# Reading an Interface: A Nanobody Against a Type 11 Methyltransferase

The target is a methyltransferase type 11 protein from Flavobacteriaceae, possibly one domain of it: MDVTIYKTNVNNEHVAQQVITQLQAIIPDFMINFDLEDCDNILRLSGNRMVSDLVIQCLTSNGFECSEIV

The binder is a nanobody, and its starting sequence is: QVQLVESGGGLVQPGGSLRLSCAASGFTSSITAMAWFRQAPGKEREGVSWLLLIFGIPTYVDSVKDRFTISRHNANNTVYLQMNMLKPEDTAIYYCAASEIIRRSGYVYYEYYWGQGTQVTVSS

Predicted starting complex, target first:
Amino acid sequence: MDVTIYKTNVNNEHVAQQVITQLQAIIPDFMINFDLEDCDNILRLSGNRMVSDLVIQCLTSNGFECSEIV
Amino acid sequence: QVQLVESGGGLVQPGGSLRLSCAASGFTSSITAMAWFRQAPGKEREGVSWLLLIFGIPTYVDSVKDRFTISRHNANNTVYLQMNMLKPEDTAIYYCAASEIIRRSGYVYYEYYWGQGTQVTVSS
């Protein structure tokens, strides 16, 4: 189980809930959370496969910034 | 409080069918999905199928796609898993689950509530 972390500009709990719900539809096998108290509005995924392209596409197609933190 | 009760498990021969039911109560607007998970002996619990309640969209893992169907009857908060063309590798305890979105002081996530599980055994 690997953890992958993304910097985003999602800064609202209601928007974060909407994003998590959309991601759940695409990668339902992952656990997903936002930490909006972090200044980078951290999106955290836990799972067993590589999904960064899907995640970045999902956020950017909705008008948000998203980049993986290495 | 969310409560989930599974039924419909049993012993079936390869190629056979079973229909699992999950009676749900105590739902709130924070519940986003219902799901079926399974756990085979000596393996980790794995997701099988999800039904996103807002969109009504079913999702399946590849190993059960086209064999399993998740559905819901809106009037009675019951979710079903129709399992066709069953294989020995489908043998597991099947759990009904519901995901709730939690918002807590800038932290947003979901977590699962779990049923007790129902045994499905596929064997000659």
């Amino acid at each position: 189980m690997d953890v992958t972390i993304y910097k985003t500009n999602v800064n609202n709990e209601h928007v974060a809930q909407q994003v998590i719900t959309q991601l759940q539809a695409i990668i339902p096998d992952f656990m997903i959370n936002f930490d909006l108290e972090d200044c980078d509005n951290i999106l955290r995924l836990s799972g067993n496969r590589m999904v960064s392209d899907l995640v970045i596409q999902c956020l950017t197609s909705n008008g948000f910034e998203c980049s993986e933190i290495v | 409080q969310v409560q989930l009760v599974e039924s419909g498990g049993g012993l079936v021969q390869p190629g056979g069918s079973l229909r699992l039911s999950c009676a749900a109560s105590g739902f709130t607007s924070s519940i986003t999905a219902m799901a079926w998970f399974r756990q085979a002996p000596g393996k980790e619990r794995e997701g099988v199928s999800w039904l996103l309640l807002i969109f009504g969209i079913p999702t399946y893992v590849d190993s059960v796609k086209d064999r399993f169907t998740i559905s819901r009857h809106n009037a009675n908060n019951t979710v079903y898993l129709q399992m066709n063309m069953l294989k020995p590798e489908d043998t597991a305890i099947y759990y009904c689950a519901a995901s709730e979105i939690i918002r807590r002081s800038g932290y947003v996530y979901y977590e699962y509530y779990w049923g007790q599980g129902t045994q499905v055994t596929v064997s000659s």

Residues are numbered sequentially along each chain shown, not by an antibody scheme. Structures and outcomes alike are computed by a prediction model, and no experiment has confirmed them.

The site on the target combines a helix face (Glu13 to Ala25), a loop around Pro28 to Phe30, and a strand from Met31 to Asp35 that runs into Leu36 and Glu37. The starting nanobody covers it mostly with CDR3. Its Val108 packs among the target's Glu13, Ala16, Gln17 and Ile20, while its Tyr110 reaches Ile20, Gln24, Met31 and Ile32. From CDR2, the binder's Trp50 covers the target's Pro28 and Asp29. Each round below mutates the running best, which changes only when a variant outscores it.

## 1. Thr32→Tyr + Phe55→Arg + Tyr110→Arg

Problem: One mutation falls in each CDR of the nanobody: Thr32→Tyr in CDR1, Phe55→Arg in CDR2 and Tyr110→Arg in CDR3. How does the trio compare with the start?

Solution: It is predicted to bind much worse, so the start remains the running best. There, Thr32 hydrogen-bonds to the target's Gln24, Phe55 lightly touches Thr21, and Tyr110 packs on Ile20, Gln24, Met31 and Ile32 while bonding to the backbone of Phe30. The model finds no reliable placement for the variant. Arginine's charge probably suits the oily part of this patch poorly, but the three effects cannot be separated.

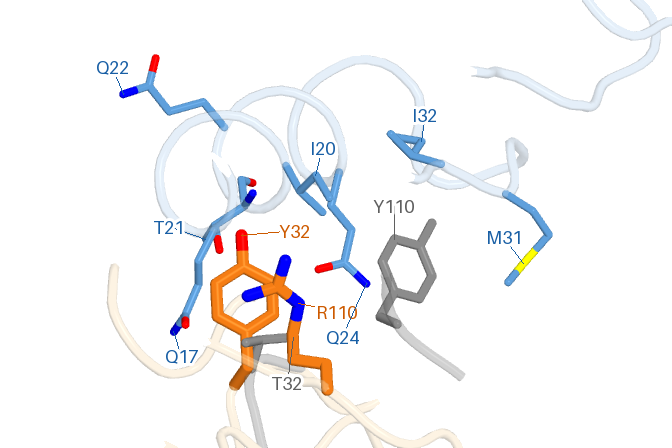
Thr32→Tyr and Tyr110→Arg, with the variant laid onto the earlier design's pose; old side chains are gray, new ones orange, and target residues, including Gln24, Met31 and Ile32, blue. Each close-up shows one of several predicted models, with close polar atoms joined by dashes; the text goes by what most predictions agree on, which may be fewer bonds.

## 2. Tyr110→Gln

Problem: Position 110 in CDR3 changes again, this time alone, from a large aromatic side chain to a smaller, polar, uncharged one. What happens?

Solution: The mutation is favored by the calculation, and Gln110 is carried forward. Tyr110 packs on the target's Ile20, Gln24, Met31 and Ile32 and bonds to the backbone of Phe30. Gln110 gives up Gln24 and Phe30 but still packs on the other three. Its side chain now hydrogen-bonds to the backbone of Ile32, and the two backbones also pair. A plausible reason is that glutamine can satisfy the strand's polar backbone while still covering its side chains.

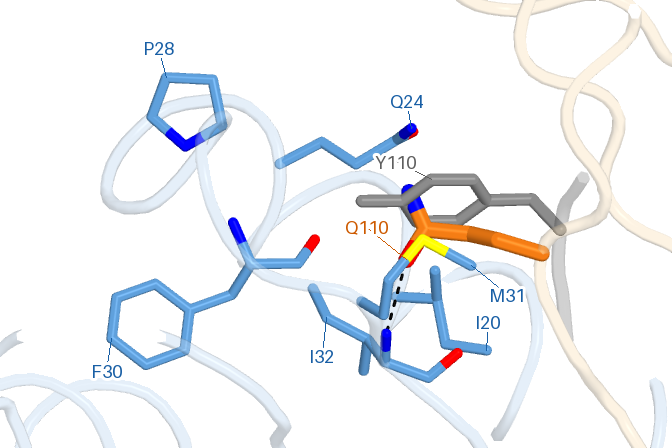
Tyr110→Gln beside the target's Ile20, Met31 and Ile32.

## 3. Trp50→Val

Problem: Trp50 sits in CDR2, facing the target's Pro28 loop. What if it becomes valine, which is still hydrophobic but much smaller?

Solution: Predicted affinity is far lower, and Trp50 stays. Tryptophan packs on the target's Pro28 and Asp29, and its side chain hydrogen-bonds to the backbone of Pro28. Valine keeps only the packing on Pro28. Nearby, the binder's Thr32 loses its bond to Gln24 and Leu52 its packing on Ala25. Valine is probably too small to fill the space, and it has no side-chain group that can hydrogen-bond.

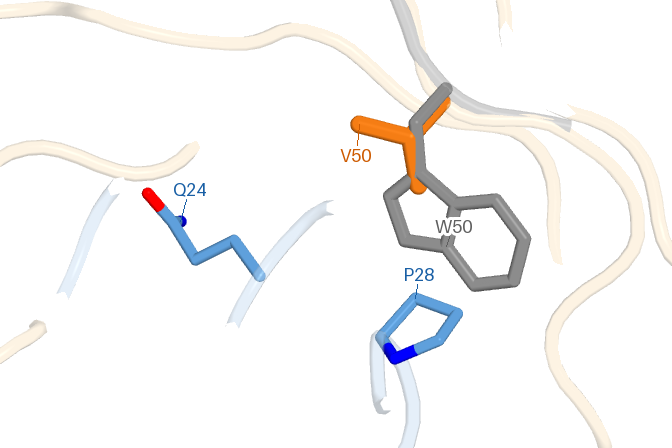
Trp50→Val near the target's Gln24 and Pro28, with the old binder laid onto the new pose.

## 4. Arg103→Lys + Arg104→Pro + Val108→Thr

Problem: Three CDR3 residues facing the target's helix change together. Does the loop accept lysine, proline and threonine?

Solution: The triple variant scores far below the running best, which is unchanged. Before the change, Arg103 packs on the target's Glu13 and Gln17 and bonds to Gln17, Arg104 only grazes Glu13, and Val108 packs on Glu13, Ala16, Gln17 and Ile20 while pairing by backbone with Phe34. Afterward, none of these contacts can be assigned with confidence. Proline restricts a backbone and may disturb the loop, though the round cannot single it out.

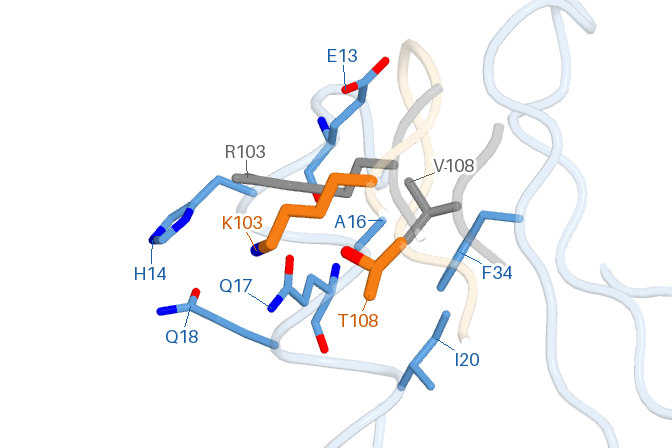
Arg103→Lys and Val108→Thr, with the variant laid onto the earlier design's pose, near the target's Glu13, Gln17 and Phe34.

## 5. Tyr107→Asp

Problem: Tyr107 lies in CDR3, near the end of the target's strand. How does a small, negatively charged aspartate do there?

Solution: The calculation strongly disfavors it, and Tyr107 is kept. Tyrosine packs on the target's Asp35 and Glu37, whereas the aspartate variant has no dependable pose. The likely reason is charge: the mutation brings a third acidic group to two that are already there, and like charges repel.

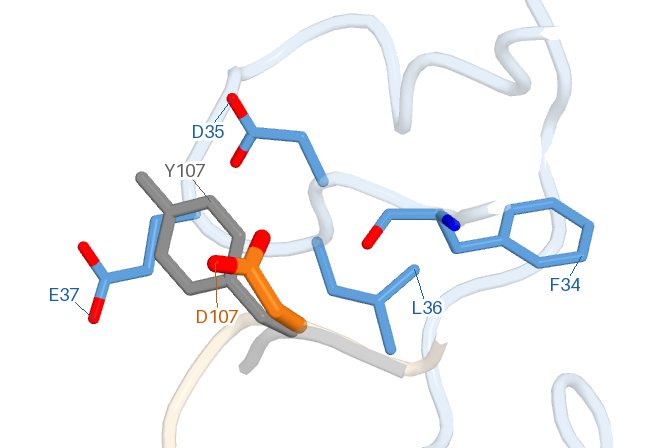
Tyr107→Asp near the target's Asp35 and Glu37.

## 6. Ser105→Gln

Problem: Also in CDR3, Ser105 becomes glutamine, which is longer but still polar and uncharged. Does the added length matter?

Solution: Predicted affinity is about the same, so Ser105 stays. The serine's backbone hydrogen-bonds to the target's Glu13. With glutamine that bond is gone, leaving only slight contact with Glu13 and Glu37, while the binder's Tyr107 gains a hydrogen bond to Asp35. The loss and the gain may roughly offset each other.

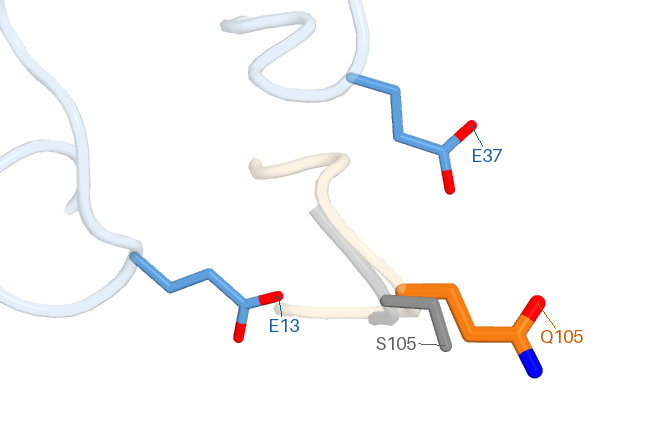
Ser105→Gln beside the target's Glu13 and Glu37.

## 7. Tyr112→Phe

Problem: Near the end of CDR3, Tyr112 loses only its hydroxyl group. Is the ring enough?

Solution: The variant is expected to be a weaker binder, and Tyr112 stays. Both side chains pack on the target's Met31, so the direct contact does not explain the drop. Elsewhere, the binder's Arg103 loses its packing on Gln17 and Gln110 its packing on Met31, while Tyr107 gains a hydrogen bond to Asp35. Why removing the hydroxyl has these effects remains unclear.

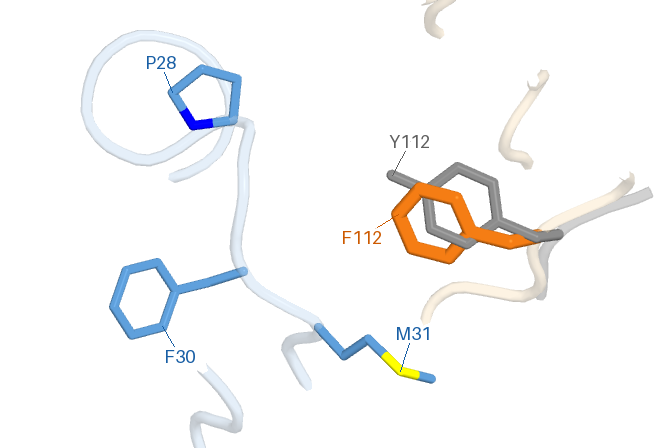
Tyr112→Phe near the target's Pro28, Phe30 and Met31.

## 8. Arg103→Ser

Problem: Arg103, in CDR3 beside the target's helix, becomes serine. The long, positively charged side chain gives way to a short, neutral one. What follows?

Solution: This version scores above the running best and replaces it, so Ser103 is carried forward. Arginine packs on the target's Glu13 and Gln17 and bonds to Gln17. Serine keeps the packing on Glu13 and the bond to Gln17. The binder's Tyr107 no longer packs on Glu37. It seems that a small polar group is enough here, and that arginine's bulk and charge are not needed.

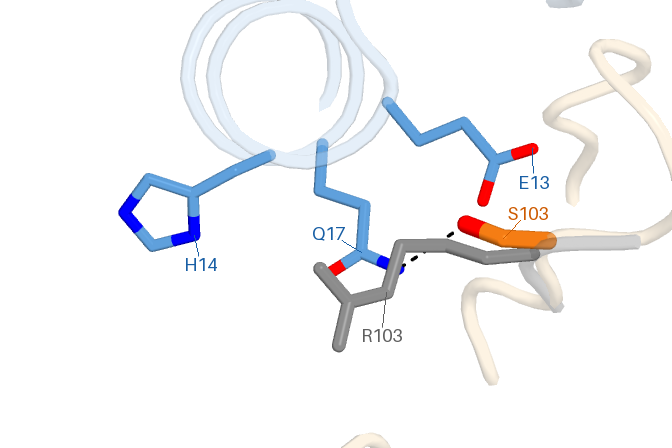
Arg103→Ser near the target's Glu13, His14 and Gln17.

## 9. Trp50→Val + Ile101→Leu + Gln110→Val

Problem: Trp50→Val returns, now joined by two CDR3 mutations, Ile101→Leu and Gln110→Val. How does the combination compare?

Solution: It is predicted to bind far worse, and nothing is carried forward. In the running best, Trp50 holds the target's Pro28 and Asp29, Ile101 packs on Gln17 and Ile20, and Gln110 packs on Ile20, Met31 and Ile32 while bonding to Ile32's backbone. The variant's pose is too uncertain to read. The result fits round 3, where losing Trp50 alone has a similarly large effect, but the other two mutations may contribute.

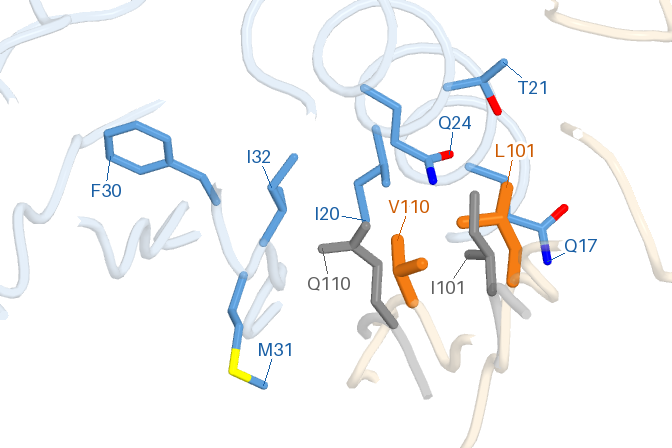
Ile101→Leu and Gln110→Val around the target's Gln17, Ile20, Met31 and Ile32.

## 10. Ser103→Asn + Val108→Leu + Tyr109→Asn

Problem: Three CDR3 positions change at once: Ser103 and Tyr109 both become asparagine, and Val108 gains a carbon as leucine. Does the loop adapt?

Solution: Predicted affinity falls sharply, and the running best stands. Ser103 had packed on the target's Glu13 and bonded to Gln17, Val108 had covered the helix and paired with Phe34, and Tyr109 had packed on Asn33. No trustworthy arrangement replaces them. Asparagine at 109 gives up an aromatic ring, which may hurt, but the three effects remain tangled.

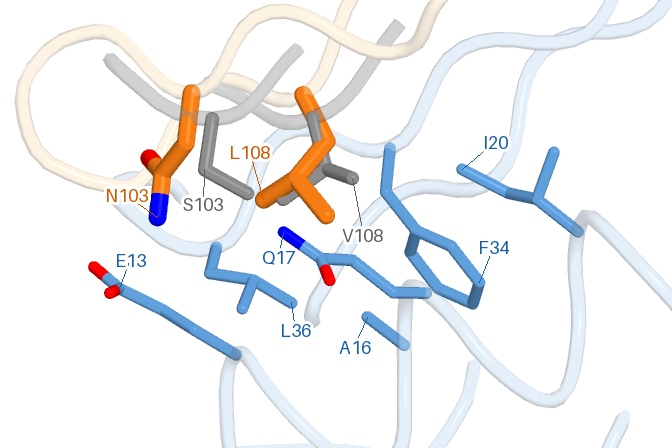
Ser103→Asn and Val108→Leu near the target's Glu13, Ala16, Gln17 and Phe34.

## 11. Ser105→Arg

Problem: Position 105 now receives a long, positively charged arginine, with the target's acidic Glu13 and Glu37 nearby. Does the charge help?

Solution: The score barely moves, and Ser105 stays in the running best. Serine and arginine alike make only slight contact with the target's Glu13 and Glu37. Opposite charges attract, but the model shows no firm bond forming, which probably explains the flat result.

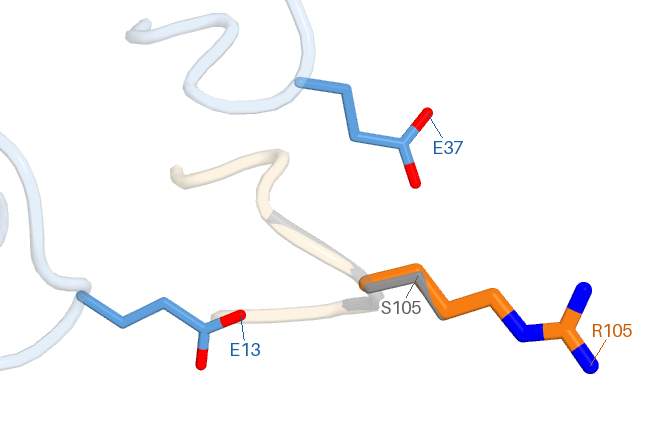
Ser105→Arg beside the target's Glu13 and Glu37.

## 12. Leu52→His + Ser105→Arg + Tyr107→Gln

Problem: Ser105→Arg comes back with two partners, Leu52→His in CDR2 and Tyr107→Gln in CDR3. What does the group do?

Solution: The calculation favors it by a wide margin, and all three mutations are carried forward. His52 keeps Leu52's packing on the target's Gln24 and Ala25 and adds a side-chain hydrogen bond to the backbone of Thr21. Gln107 still packs on Asp35 and now bonds to it as well. Arg105 again makes only slight contact. The binder's Phe55 gains packing on Gln22 and Ala25, and Ile101 on Thr21, while Tyr109 loses Asn33 and Gln110 loses its backbone pairing with Ile32. New polar contacts at 52 and 107 may drive the gain, but this round cannot divide the credit.

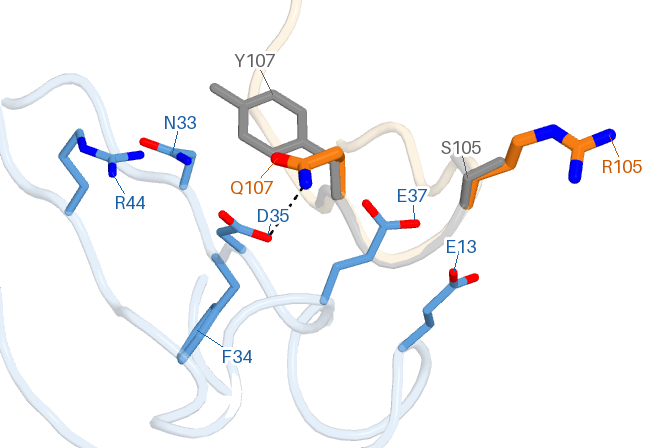
Ser105→Arg and Tyr107→Gln near the target's Glu13, Asp35 and Glu37.

## 13. Ser99→His + Val108→Leu + Gln110→Leu

Problem: Three CDR3 mutations arrive together, two of them to leucine. Does more hydrophobic surface help?

Solution: The variant is predicted to bind worse, and the running best holds. Leu108 actually gains contacts, adding the target's Phe34 and Leu36. His99, however, only brushes Gln24, where Ser99 had a hydrogen bond, and Leu110 packs on Ile20 and Ile32 but cannot keep Gln110's side-chain bond to Ile32's backbone. The binder's Ser103 also trades its bond to Gln17 for one to Glu13. Lost polar contacts may outweigh the added packing, though no single mutation can be blamed.

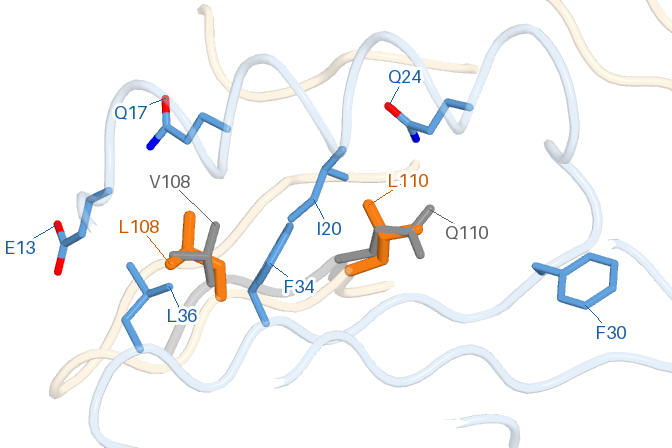
Val108→Leu and Gln110→Leu near the target's Ile20, Phe34 and Leu36.

## 14. Ile101→Leu

Problem: Ile101→Leu, part of an earlier trio, is now tested alone. Does the shape of this CDR3 side chain matter?

Solution: Predicted affinity is essentially unchanged, and Ile101 stays. Isoleucine packs on the target's Gln17, Ile20 and Thr21, and leucine keeps the first two. The binder's Ile54 and Phe55 take up packing on Thr21. The two side chains are alike in size and polarity, which probably makes them interchangeable here.

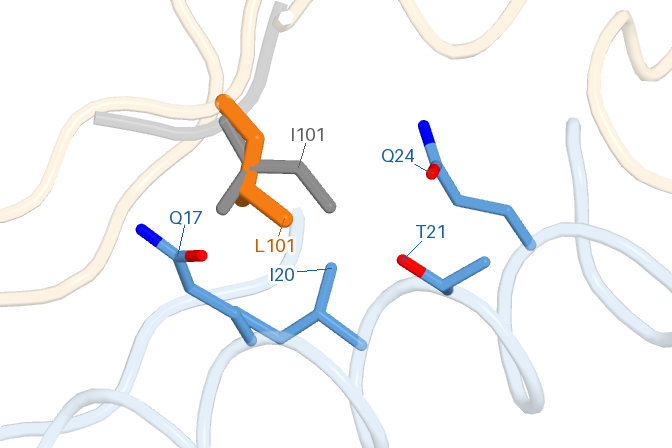
Ile101→Leu near the target's Gln17, Ile20 and Thr21.

## 15. Arg105→Ser

Problem: Arg105 returns to serine while His52 and Gln107 remain. Does the running best depend on that arginine?

Solution: The reversal scores level with the running best, which keeps Arg105. Either residue touches the target's Glu13 and Glu37 only lightly, although the binder's Tyr109 regains packing on Asn33. The large gain of round 12 therefore seems to rest on Leu52→His, Tyr107→Gln or both.

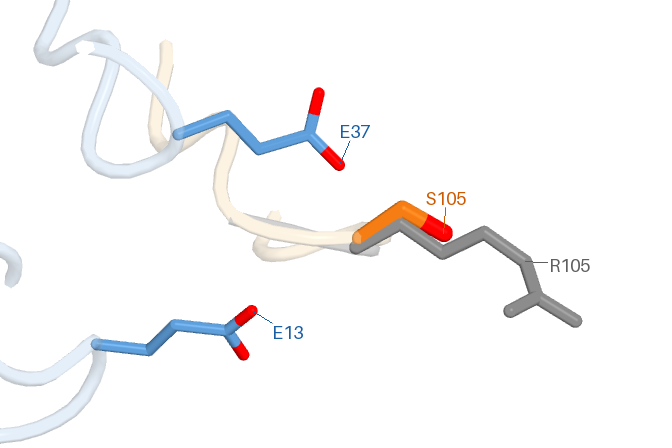
Arg105→Ser beside the target's Glu13 and Glu37.

## 16. Phe55→Thr

Problem: In CDR2, Phe55 gives up its aromatic ring for a small, polar threonine. Is the ring needed?

Solution: Little changes in the calculation, and Phe55 is retained. Phenylalanine packs on the target's Gln22 and Ala25, while threonine only skims Ala25. Meanwhile, the binder's Thr32 gains packing on Thr21 and Tyr109 on Asn33, which may make up for the lost contact.

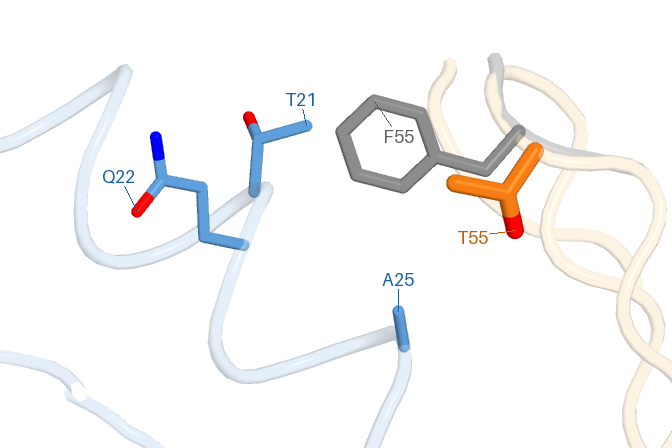
Phe55→Thr near the target's Thr21, Gln22 and Ala25.

## 17. Trp50→Val + Ile101→Leu + Tyr109→Met

Problem: Trp50→Val and Ile101→Leu appear together again, now with Tyr109→Met in CDR3. What is the result?

Solution: The trio is expected to be a much weaker binder, and the running best is unchanged. Trp50's contacts with the target's Pro28 and Asp29, Ile101's with Gln17, Ile20 and Thr21, and Tyr109's light touches on Ile20, Ile32 and Asn33 all lose a confident placement. Trp50→Val is the likeliest cause, since it is strongly disfavored alone while Ile101→Leu is neutral. Tyr109→Met remains untested by itself.

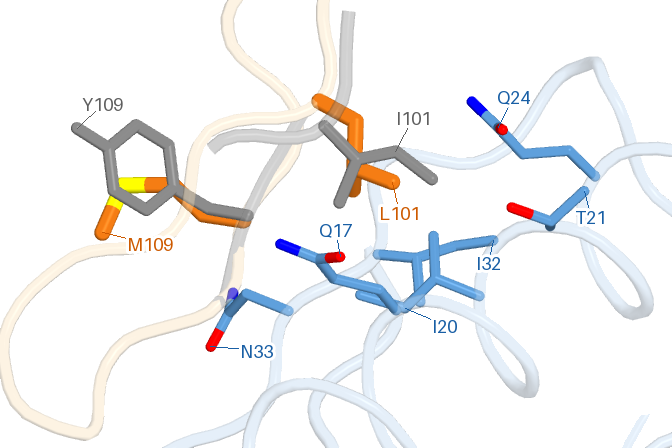
Ile101→Leu and Tyr109→Met near the target's Gln17, Ile20, Ile32 and Asn33.

## 18. Thr59→Asp

Problem: Thr59, in CDR2, becomes a negatively charged aspartate. Does the Pro28 loop tolerate it?

Solution: Predicted affinity stays about where it was, and Thr59 is kept. Both residues pack on the target's Pro28, and the binder's Tyr109 gains packing on Asn33. Because Pro28 carries no charge, the new one probably matters little.

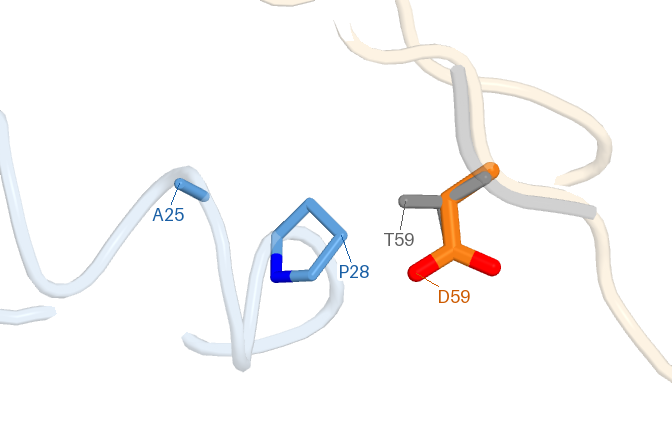
Thr59→Asp near the target's Ala25 and Pro28.

## The best design

The overall best is the version from round 12, which carries Leu52→His, Arg103→Ser, Ser105→Arg, Tyr107→Gln and Tyr110→Gln. Its predicted affinity is far higher than the start's.

The final sequence is: QVQLVESGGGLVQPGGSLRLSCAASGFTSSITAMAWFRQAPGKEREGVSWLHLIFGIPTYVDSVKDRFTISRHNANNTVYLQMNMLKPEDTAIYYCAASEIISRRGQVYQEYYWGQGTQVTVSS

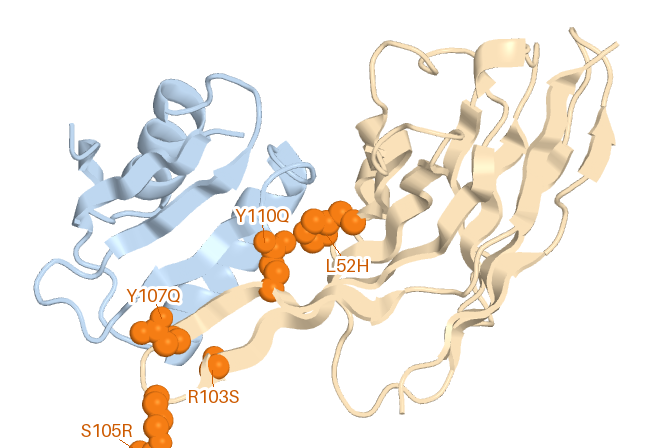
The whole final complex, with the target in pale blue, the binder in pale orange, and the side chains that differ from the start as orange spheres.

## What this target wants from a binder

The predictions favor a large aromatic anchor at 50, where tryptophan covers the target's Pro28 and Asp29; every variant with valine there scores far lower. At 110, they favor glutamine, which packs on the strand and bonds to its backbone. Arginine, valine and leucine appear there only in losing combinations, so their own effects are unknown.

Near the target's Asp35 and Glu37, a neutral side chain at 107 is the safer choice: aspartate is strongly disfavored, while glutamine belongs to the most favorable combination. Histidine at 52 shares that credit, and its separate effect is untested. At 103, small, polar serine outscores arginine. At 112, tyrosine outscores phenylalanine, for reasons the contacts do not show.

Val108 is worth keeping as the center of the helix contact, since threonine and leucine occur only in variants that score worse, though always with other mutations. Positions 55, 59, 101 and 105 tolerate the single changes tried, which leaves them freer for other design needs. Above all, the predictions warn against shrinking the anchor at 50 or adding negative charge at 107.